# Reading a nanobody interface on an IS66 zinc-finger protein

The surface covered by this nanobody combines short strands, their neighbouring loops and part of a helix. It belongs to a transposase IS66 zinc-finger binding domain-containing protein from an unclassified Pseudovibrio, of which our sequence may be one domain. All structures and binding effects here are computed, and none is measured.

Target: MENRPVTLADLKELDAPVRAHCNNCQNADYVSTEGMPEDTIVIYIARKLRCSRCGSKDVTSRPCYQHMVPQHPQETSQR

Starting nanobody: QVQLQESGGGLVQAGGSLRLSCAASGGISSEYTMGWFRQAPGKEREFVAASRLSDGITYYADSVRGRFTISRDNAKNTVYLEMNSLKPEDTAVYYCAALEIPEGTIYYEDDYDFWGQGTQVTVSS

Numbering is sequential along each chain and follows no antibody scheme. Mutations are always in the binder, and each mutant is built on and compared with the incumbent, the best design so far.

## Mutant 1

We begin with p.Arg52Pro, p.Ile57Tyr and p.Ile106Lys. In CDR2, Arg52 hydrogen-bonds to the backbone of target Ser52, and Ile57 grazes target Arg53 and Cys54. In CDR3, Ile106 packs against target Ala20, His21, Asn27, Ala28, Asp29 and Leu49.

Predicted binding is far weaker than the incumbent's, and no reliable pose emerges. Burying lysine's charge may be costly, although proline also removes a hydrogen-bond donor.

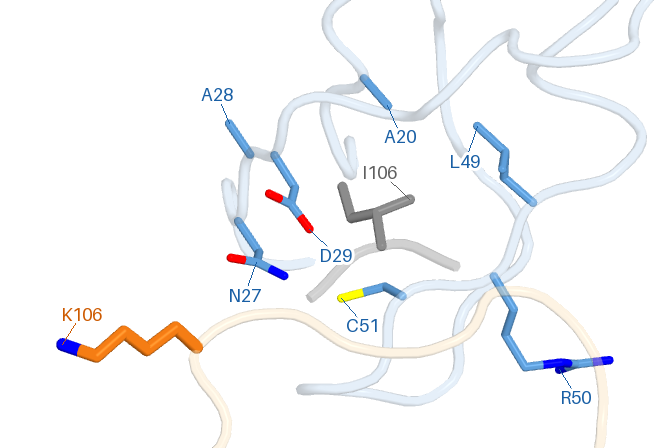
Overlaid on the earlier pose, p.Ile106Lys is shown near target Ala20, Asp29 and Leu49, with the old side chain gray, the new one orange and target residues blue. Only one of the repeated predictions is pictured each time, with dashes for its possible hydrogen bonds; the discussion ignores those that don't recur across predictions.

## Mutant 2

Next come p.Ile57Phe, p.Leu99Arg and p.Glu103Gln. Ile57 lies lightly against target Arg53 and Cys54, Leu99 has no stable partner, and Glu103 brushes target Ser52.

This mutant should bind more tightly, and becomes the incumbent. Phe57 packs on target Cys54, while Arg99 and Gln103 add no contacts. Binder Tyr59 gains a hydrogen bond to the target Ser52 backbone, and Ile106 reaches target Cys51. The ring may fill space better, but the three mutations cannot be separated.

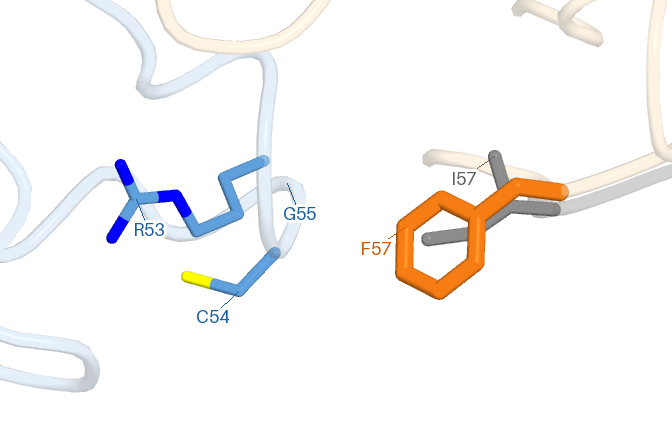
The p.Ile57Phe mutation beside target Arg53, Cys54 and Gly55.

## Mutant 3

Here we combine p.Arg52Lys, p.Phe57Ile and p.Glu109Leu. Arg52 bonds to the target Ser52 backbone, and Phe57 rests on target Cys54. Glu109 forms salt bridges with target Arg50 and Lys57 and pairs backbones with target Lys48.

Against the incumbent, this is probably a much weaker binder. Its placement is uncertain, but leucine cannot balance the target's positive charges, a plausible part of the loss.

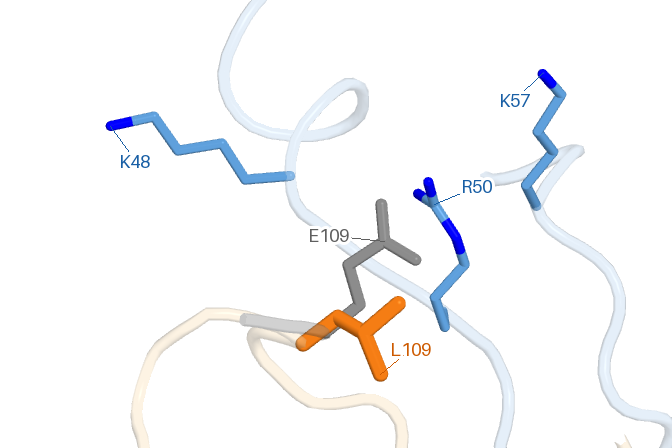
The p.Glu109Leu mutation with target Lys48, Arg50 and Lys57.

## Mutant 4

The mutations are p.Arg52Lys, p.Tyr107Asp and p.Tyr108Trp. Arg52 meets target Ser52, while Tyr107 pairs backbones with target Arg50 and packs on Arg50 and Ser52. Tyr108 lies against target Val31, Ile45, Lys48 and Leu49 and hydrogen-bonds to the Ser32 backbone.

Computed affinity is far lower, with no dependable pose. Aspartate gives up a broad packing surface, and tryptophan lacks the hydroxyl and may be too bulky.

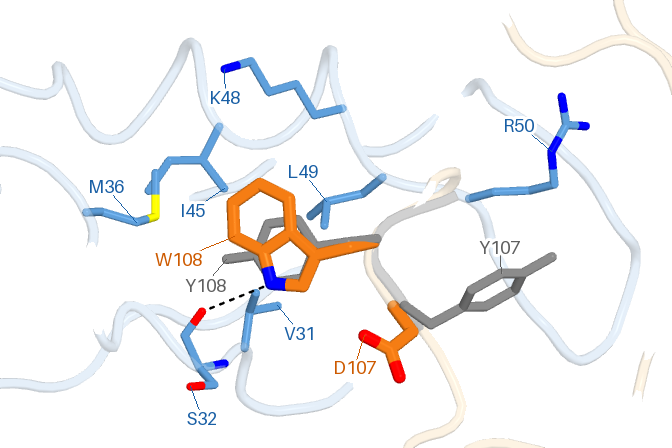
The p.Tyr108Trp and p.Tyr107Asp mutations near target Val31, Ile45, Leu49 and Arg50.

## Mutant 5

Now consider p.Glu31Arg, p.Phe57Ile and p.Arg99Gly. Of these binder residues, only Phe57 has a steady partner, target Cys54.

With these mutations, the binder is expected to bind far less tightly, and it cannot be placed with confidence. Contacts explain little here. Losing the ring may matter, or glycine may loosen the base of CDR3.

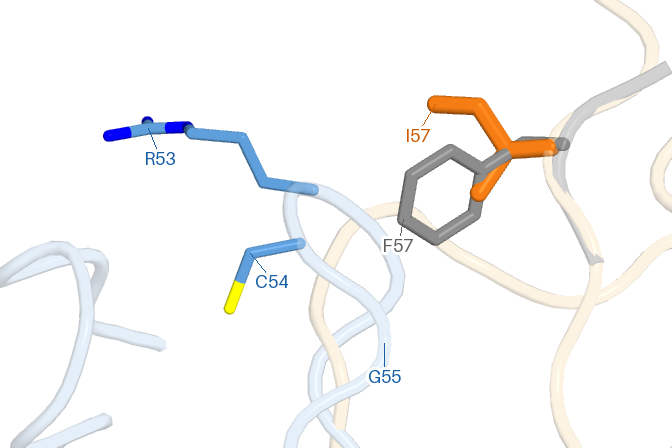
The p.Phe57Ile mutation, overlaid on the earlier pose near target Arg53, Cys54 and Gly55.

## Mutant 6

This mutant carries p.Gly104Tyr, p.Thr105His and p.Ile106Asp. The backbones of Gly104 and Thr105 hydrogen-bond to target Asn27 and Ser52, and the Thr105 hydroxyl also engages Ser52. Ile106 fills the patch around target Ala20 and Leu49.

The modelled interaction is much weaker than the incumbent's, and the pose is unresolved. Two rings may crowd the loop, while aspartate would bring negative charge close to target Asp29.

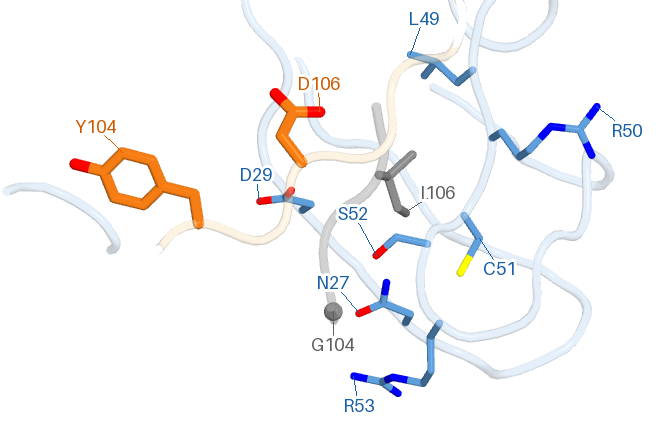
The p.Ile106Asp and p.Gly104Tyr mutations, overlaid on the earlier pose near target Asn27, Asp29 and Ser52.

## Mutant 7

We turn to p.Phe57Ser, p.Ile106Ser and p.Tyr107Phe. Phe57 covers target Cys54, Ile106 the target's Ala20 and Leu49 patch, and Tyr107 target Arg50 and Ser52.

This mutant should bind far less tightly. Ser57 has no lasting contact, and the pose shifts. Phe107 takes over the patch, Ser106 bonds to target Asn27, Asp29 and Ser52, and Tyr108 pairs with target Arg50. Pro102 and Gly104 lose their backbone hydrogen bonds. The loop appears to slip by one residue, refilling the patch at the expense of its other attachments.

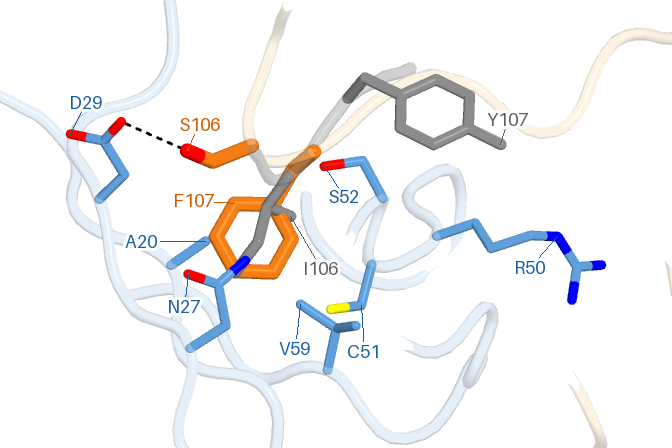
The p.Tyr107Phe and p.Ile106Ser mutations among target Ala20, Asp29, Arg50 and Ser52.

## Mutant 8

Take p.Thr105Ile, p.Ile106Val and p.Tyr108Arg. Thr105 bonds to target Asn27 and Ser52, Ile106 packs around target Leu49, and Tyr108 contacts target Val31, Ile45 and Lys48.

Relative to the incumbent, this is likely a far weaker binder, and no convincing pose is found. A lost hydroxyl, a shorter anchor and a positive charge near target Lys48 could each contribute.

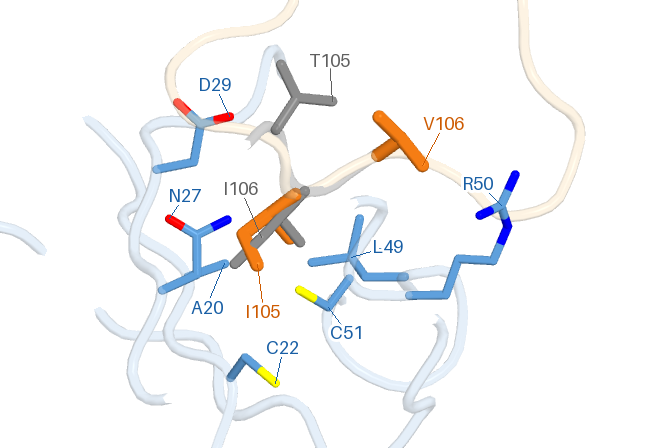
The p.Thr105Ile and p.Ile106Val mutations near target Ala20, Asn27, Asp29 and Leu49.

## Mutant 9

The next set is p.Gly104Ala, p.Ile106Val and p.Glu109Thr. Gly104 bonds to target Asn27 and Ser52, Ile106 occupies its patch, and Glu109 bridges target Arg50 and Lys57.

Predicted affinity falls sharply, leaving no trustworthy pose. Threonine cannot keep the salt bridges, and valine may underfill the patch.

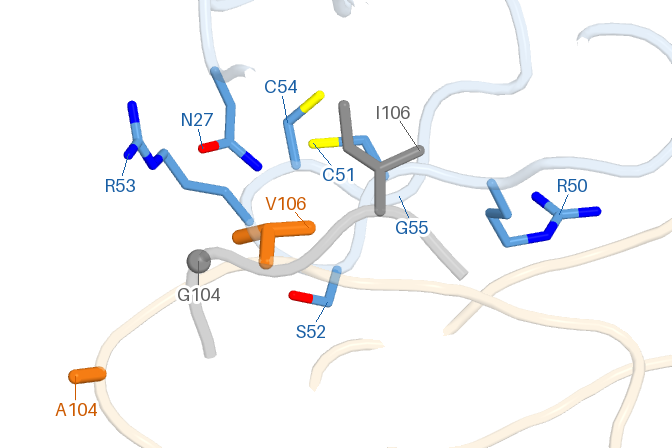
The p.Ile106Val and p.Gly104Ala mutations, overlaid on the earlier pose near target Asn27, Cys51 and Ser52.

## Mutant 10

Here the mutations are p.Glu31Leu, p.Ile101Leu and p.Gly104Asn. Glu31 has no stable partner, Ile101 grazes target Ser52, and Gly104 bonds through its backbone to target Asn27 and Ser52.

This mutant is expected to bind more tightly, and replaces the incumbent. Leu101 packs on target Ser52, Asn104 makes only glancing contacts, and Leu31 makes no steady ones. Gln103 gains backbone hydrogen bonds with target Ser52 and Arg53. Thr105 trades its side-chain bond to target Ser52 for one to Asp29, and Ile106 leaves target Cys51. The loop may be better seated, though no single mutation can claim the credit.

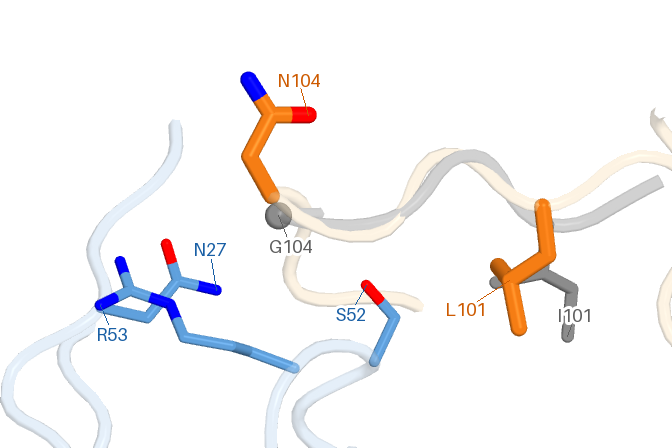
The p.Gly104Asn and p.Ile101Leu mutations with target Asn27, Ser52 and Arg53.

## Mutant 11

The mutation p.Tyr59Asp replaces a CDR2 ring that packs on target Arg50 and Gly55.

Binding is predicted to be much weaker than the incumbent's. Asp59 forms a salt bridge with target Arg50, but Phe57 loses target Cys54, Gln103 its pairing with target Arg53, and Ile106 its packing on target Asn27. The new charge pair apparently fails to repay the cost of shedding water and disturbing nearby contacts.

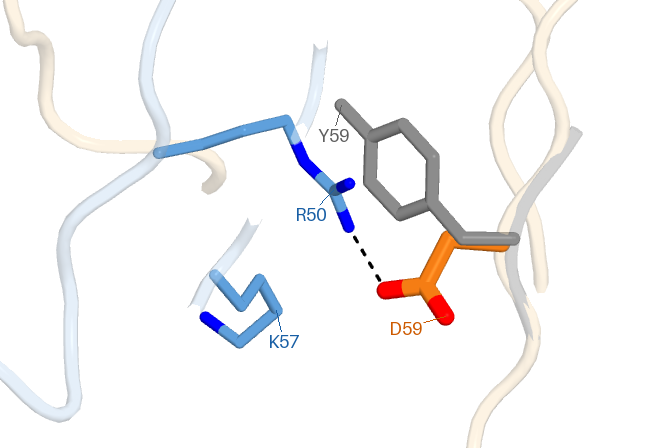
The p.Tyr59Asp mutation near target Arg50 and Lys57, with the old binder overlaid on the new pose.

## Mutant 12

At the same position, p.Tyr59Val also removes the ring lying against target Arg50 and Gly55.

This mutant should bind more tightly, and becomes the incumbent. Val59 keeps the packing on target Arg50 but not on Gly55. Taken with the aspartate result, this suggests that a compact nonpolar group suits the site better than a ring or a negative charge.

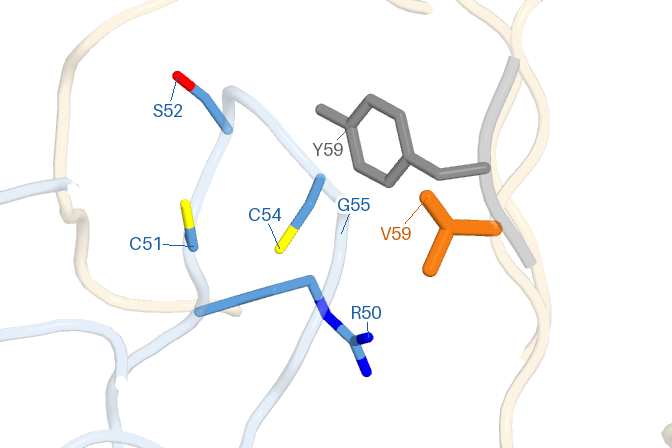
The p.Tyr59Val mutation near target Arg50, Ser52 and Gly55.

## Mutant 13

Now take p.Gln103Arg, p.Tyr108His and p.Glu109Tyr. Gln103 bonds through its backbone to target Ser52 and Arg53. Tyr108 packs against target Val31, Met36, Ile45 and their neighbours, and Glu109 bridges target Arg50 and Lys57.

Compared with the incumbent, this is probably a far weaker binder, with no secure pose. Adding a positive charge and removing a negative one likely suits this basic surface poorly, and histidine offers less nonpolar area.

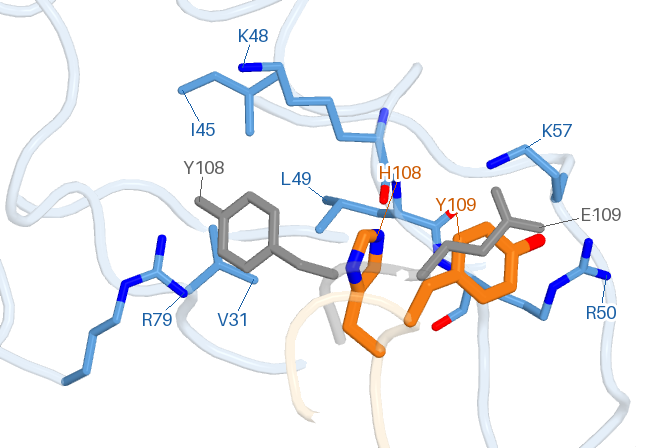
The p.Tyr108His and p.Glu109Tyr mutations, overlaid on the earlier pose near target Val31, Ile45, Arg50 and Lys57.

## Mutant 14

The mutations p.Phe57Ile, p.Gln103Glu and p.Asn104Gly restore starting residues. In the incumbent, Phe57 packs on target Cys54 and Gly55 and Gln103 bonds to target Ser52 and Arg53. The Asn104 backbone now bonds to target Asn27 and Ser52.

Modelled affinity is far lower. Ile57 and Glu103 only skim the target, Gly104 keeps just the Asn27 bond, and Thr105 loses target Asp29. Both loops seem to sit less snugly.

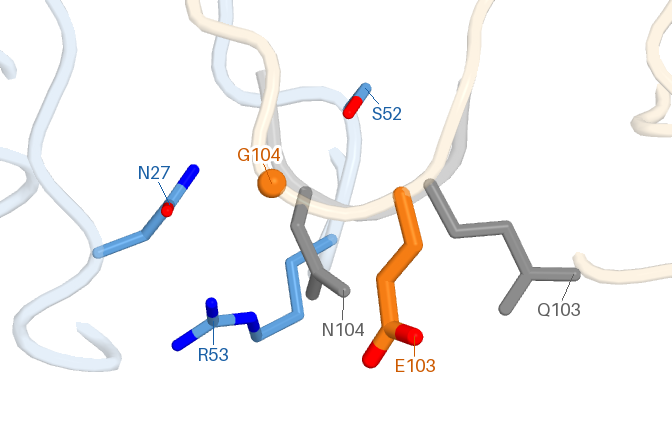
The p.Asn104Gly and p.Gln103Glu mutations with target Asn27, Ser52 and Arg53.

## Mutant 15

Here p.Phe57Ile and p.Gln103Glu accompany p.Thr105Ile. Phe57 covers target Cys54 and Gly55, Gln103 holds target Ser52 and Arg53, and Thr105 bonds to target Asn27, Asp29 and Ser52.

The binder is expected to bind much less tightly. Ile105 packs on target Asn27, Asp29 and Arg53 and still makes backbone bonds, but Ile57 and Glu103 disengage. Leu101 and Pro102 lose target Ser52, and framework Phe47 loses target Arg50. Local packing apparently cannot offset the wider loosening.

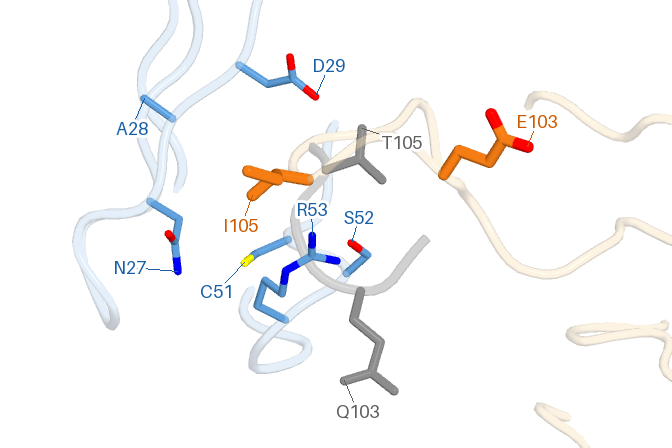
The p.Thr105Ile and p.Gln103Glu mutations near target Asn27, Asp29, Ser52 and Arg53.

## Mutant 16

This mutant combines p.Gln103Glu, p.Asn104Gly and p.Tyr107Arg. Gln103 and Asn104 both bond to target Ser52, and Tyr107 packs along target Arg50, Cys51 and Ser52.

The computed interaction is far weaker than the incumbent's. Arg107 keeps the backbone pairing with target Arg50 but none of the packing. Gly104 holds only target Ser52, Glu103 disengages, and Leu101, Pro102 and Thr105 each lose a contact. The tyrosine ring may help brace the loop, though its effect is not isolated.

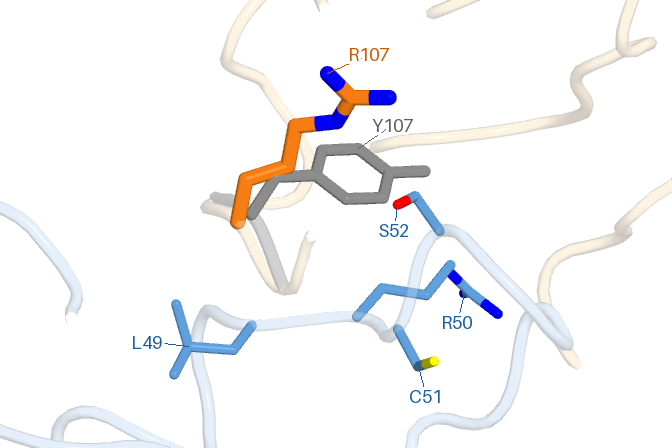
The p.Tyr107Arg mutation beside target Leu49, Arg50, Cys51 and Ser52.

## Mutant 17

The mutation p.Ile106Glu alters the side chain packed against target Ala20, His21, Cys22, Asn27, Ala28, Asp29 and Leu49.

This mutant should bind far less tightly, and it yields no credible pose. Here the loss belongs to position 106 alone. A carboxylate probably fares badly when buried among nonpolar groups beside target Asp29.

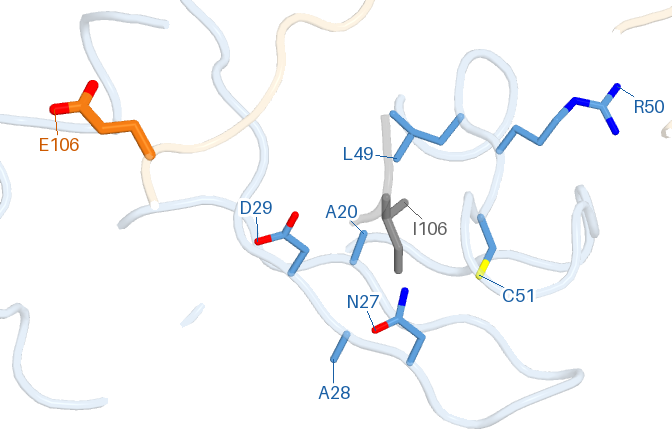
The p.Ile106Glu mutation, overlaid on the earlier pose near target Ala20, Asp29 and Leu49.

## What the target asks of a binder

The best design is mutant 12, which carries p.Glu31Leu, p.Ile57Phe, p.Tyr59Val, p.Leu99Arg, p.Ile101Leu, p.Glu103Gln and p.Gly104Asn. Its interface is modelled with confidence, and it is predicted to bind far more tightly than the starting nanobody.

Final nanobody: QVQLQESGGGLVQAGGSLRLSCAASGGISSLYTMGWFRQAPGKEREFVAASRLSDGFTVYADSVRGRFTISRDNAKNTVYLEMNSLKPEDTAVYYCAARELPQNTIYYEDDYDFWGQGTQVTVSS

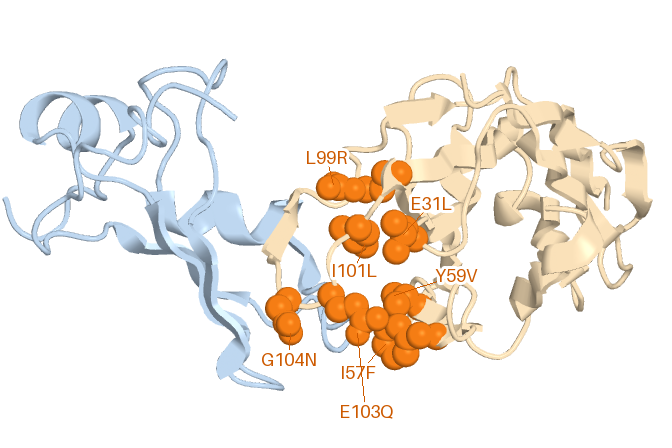
The final complex, with the target pale blue, the binder pale orange and side chains that differ from the start as orange spheres.

The predictions favor keeping binder residues 105 to 109 intact. Thr105 supplies a small hydrogen-bonding side chain near target Asp29, and Ile106 a nonpolar anchor against target Ala20 and Leu49. Tyr107 lays a ring along target Arg50 to Ser52, Tyr108 another against target Val31 and Ile45, and Glu109 offers negative charge to target Arg50 and Lys57. Only position 106 is tested alone, so the other preferences are less certain.

Around this core, the predictions favor Leu101, Gln103 and Asn104, neutral residues in a stretch whose backbone engages target Asn27, Ser52 and Arg53. In CDR2 they favor an aromatic Phe57 over target Cys54 and a compact nonpolar Val59 against target Arg50. They disfavor charge at binder position 106, aspartate at 59 even with its salt bridge, and combinations that remove the Glu109 charge or trade the loop's backbone hydrogen bonds for local packing.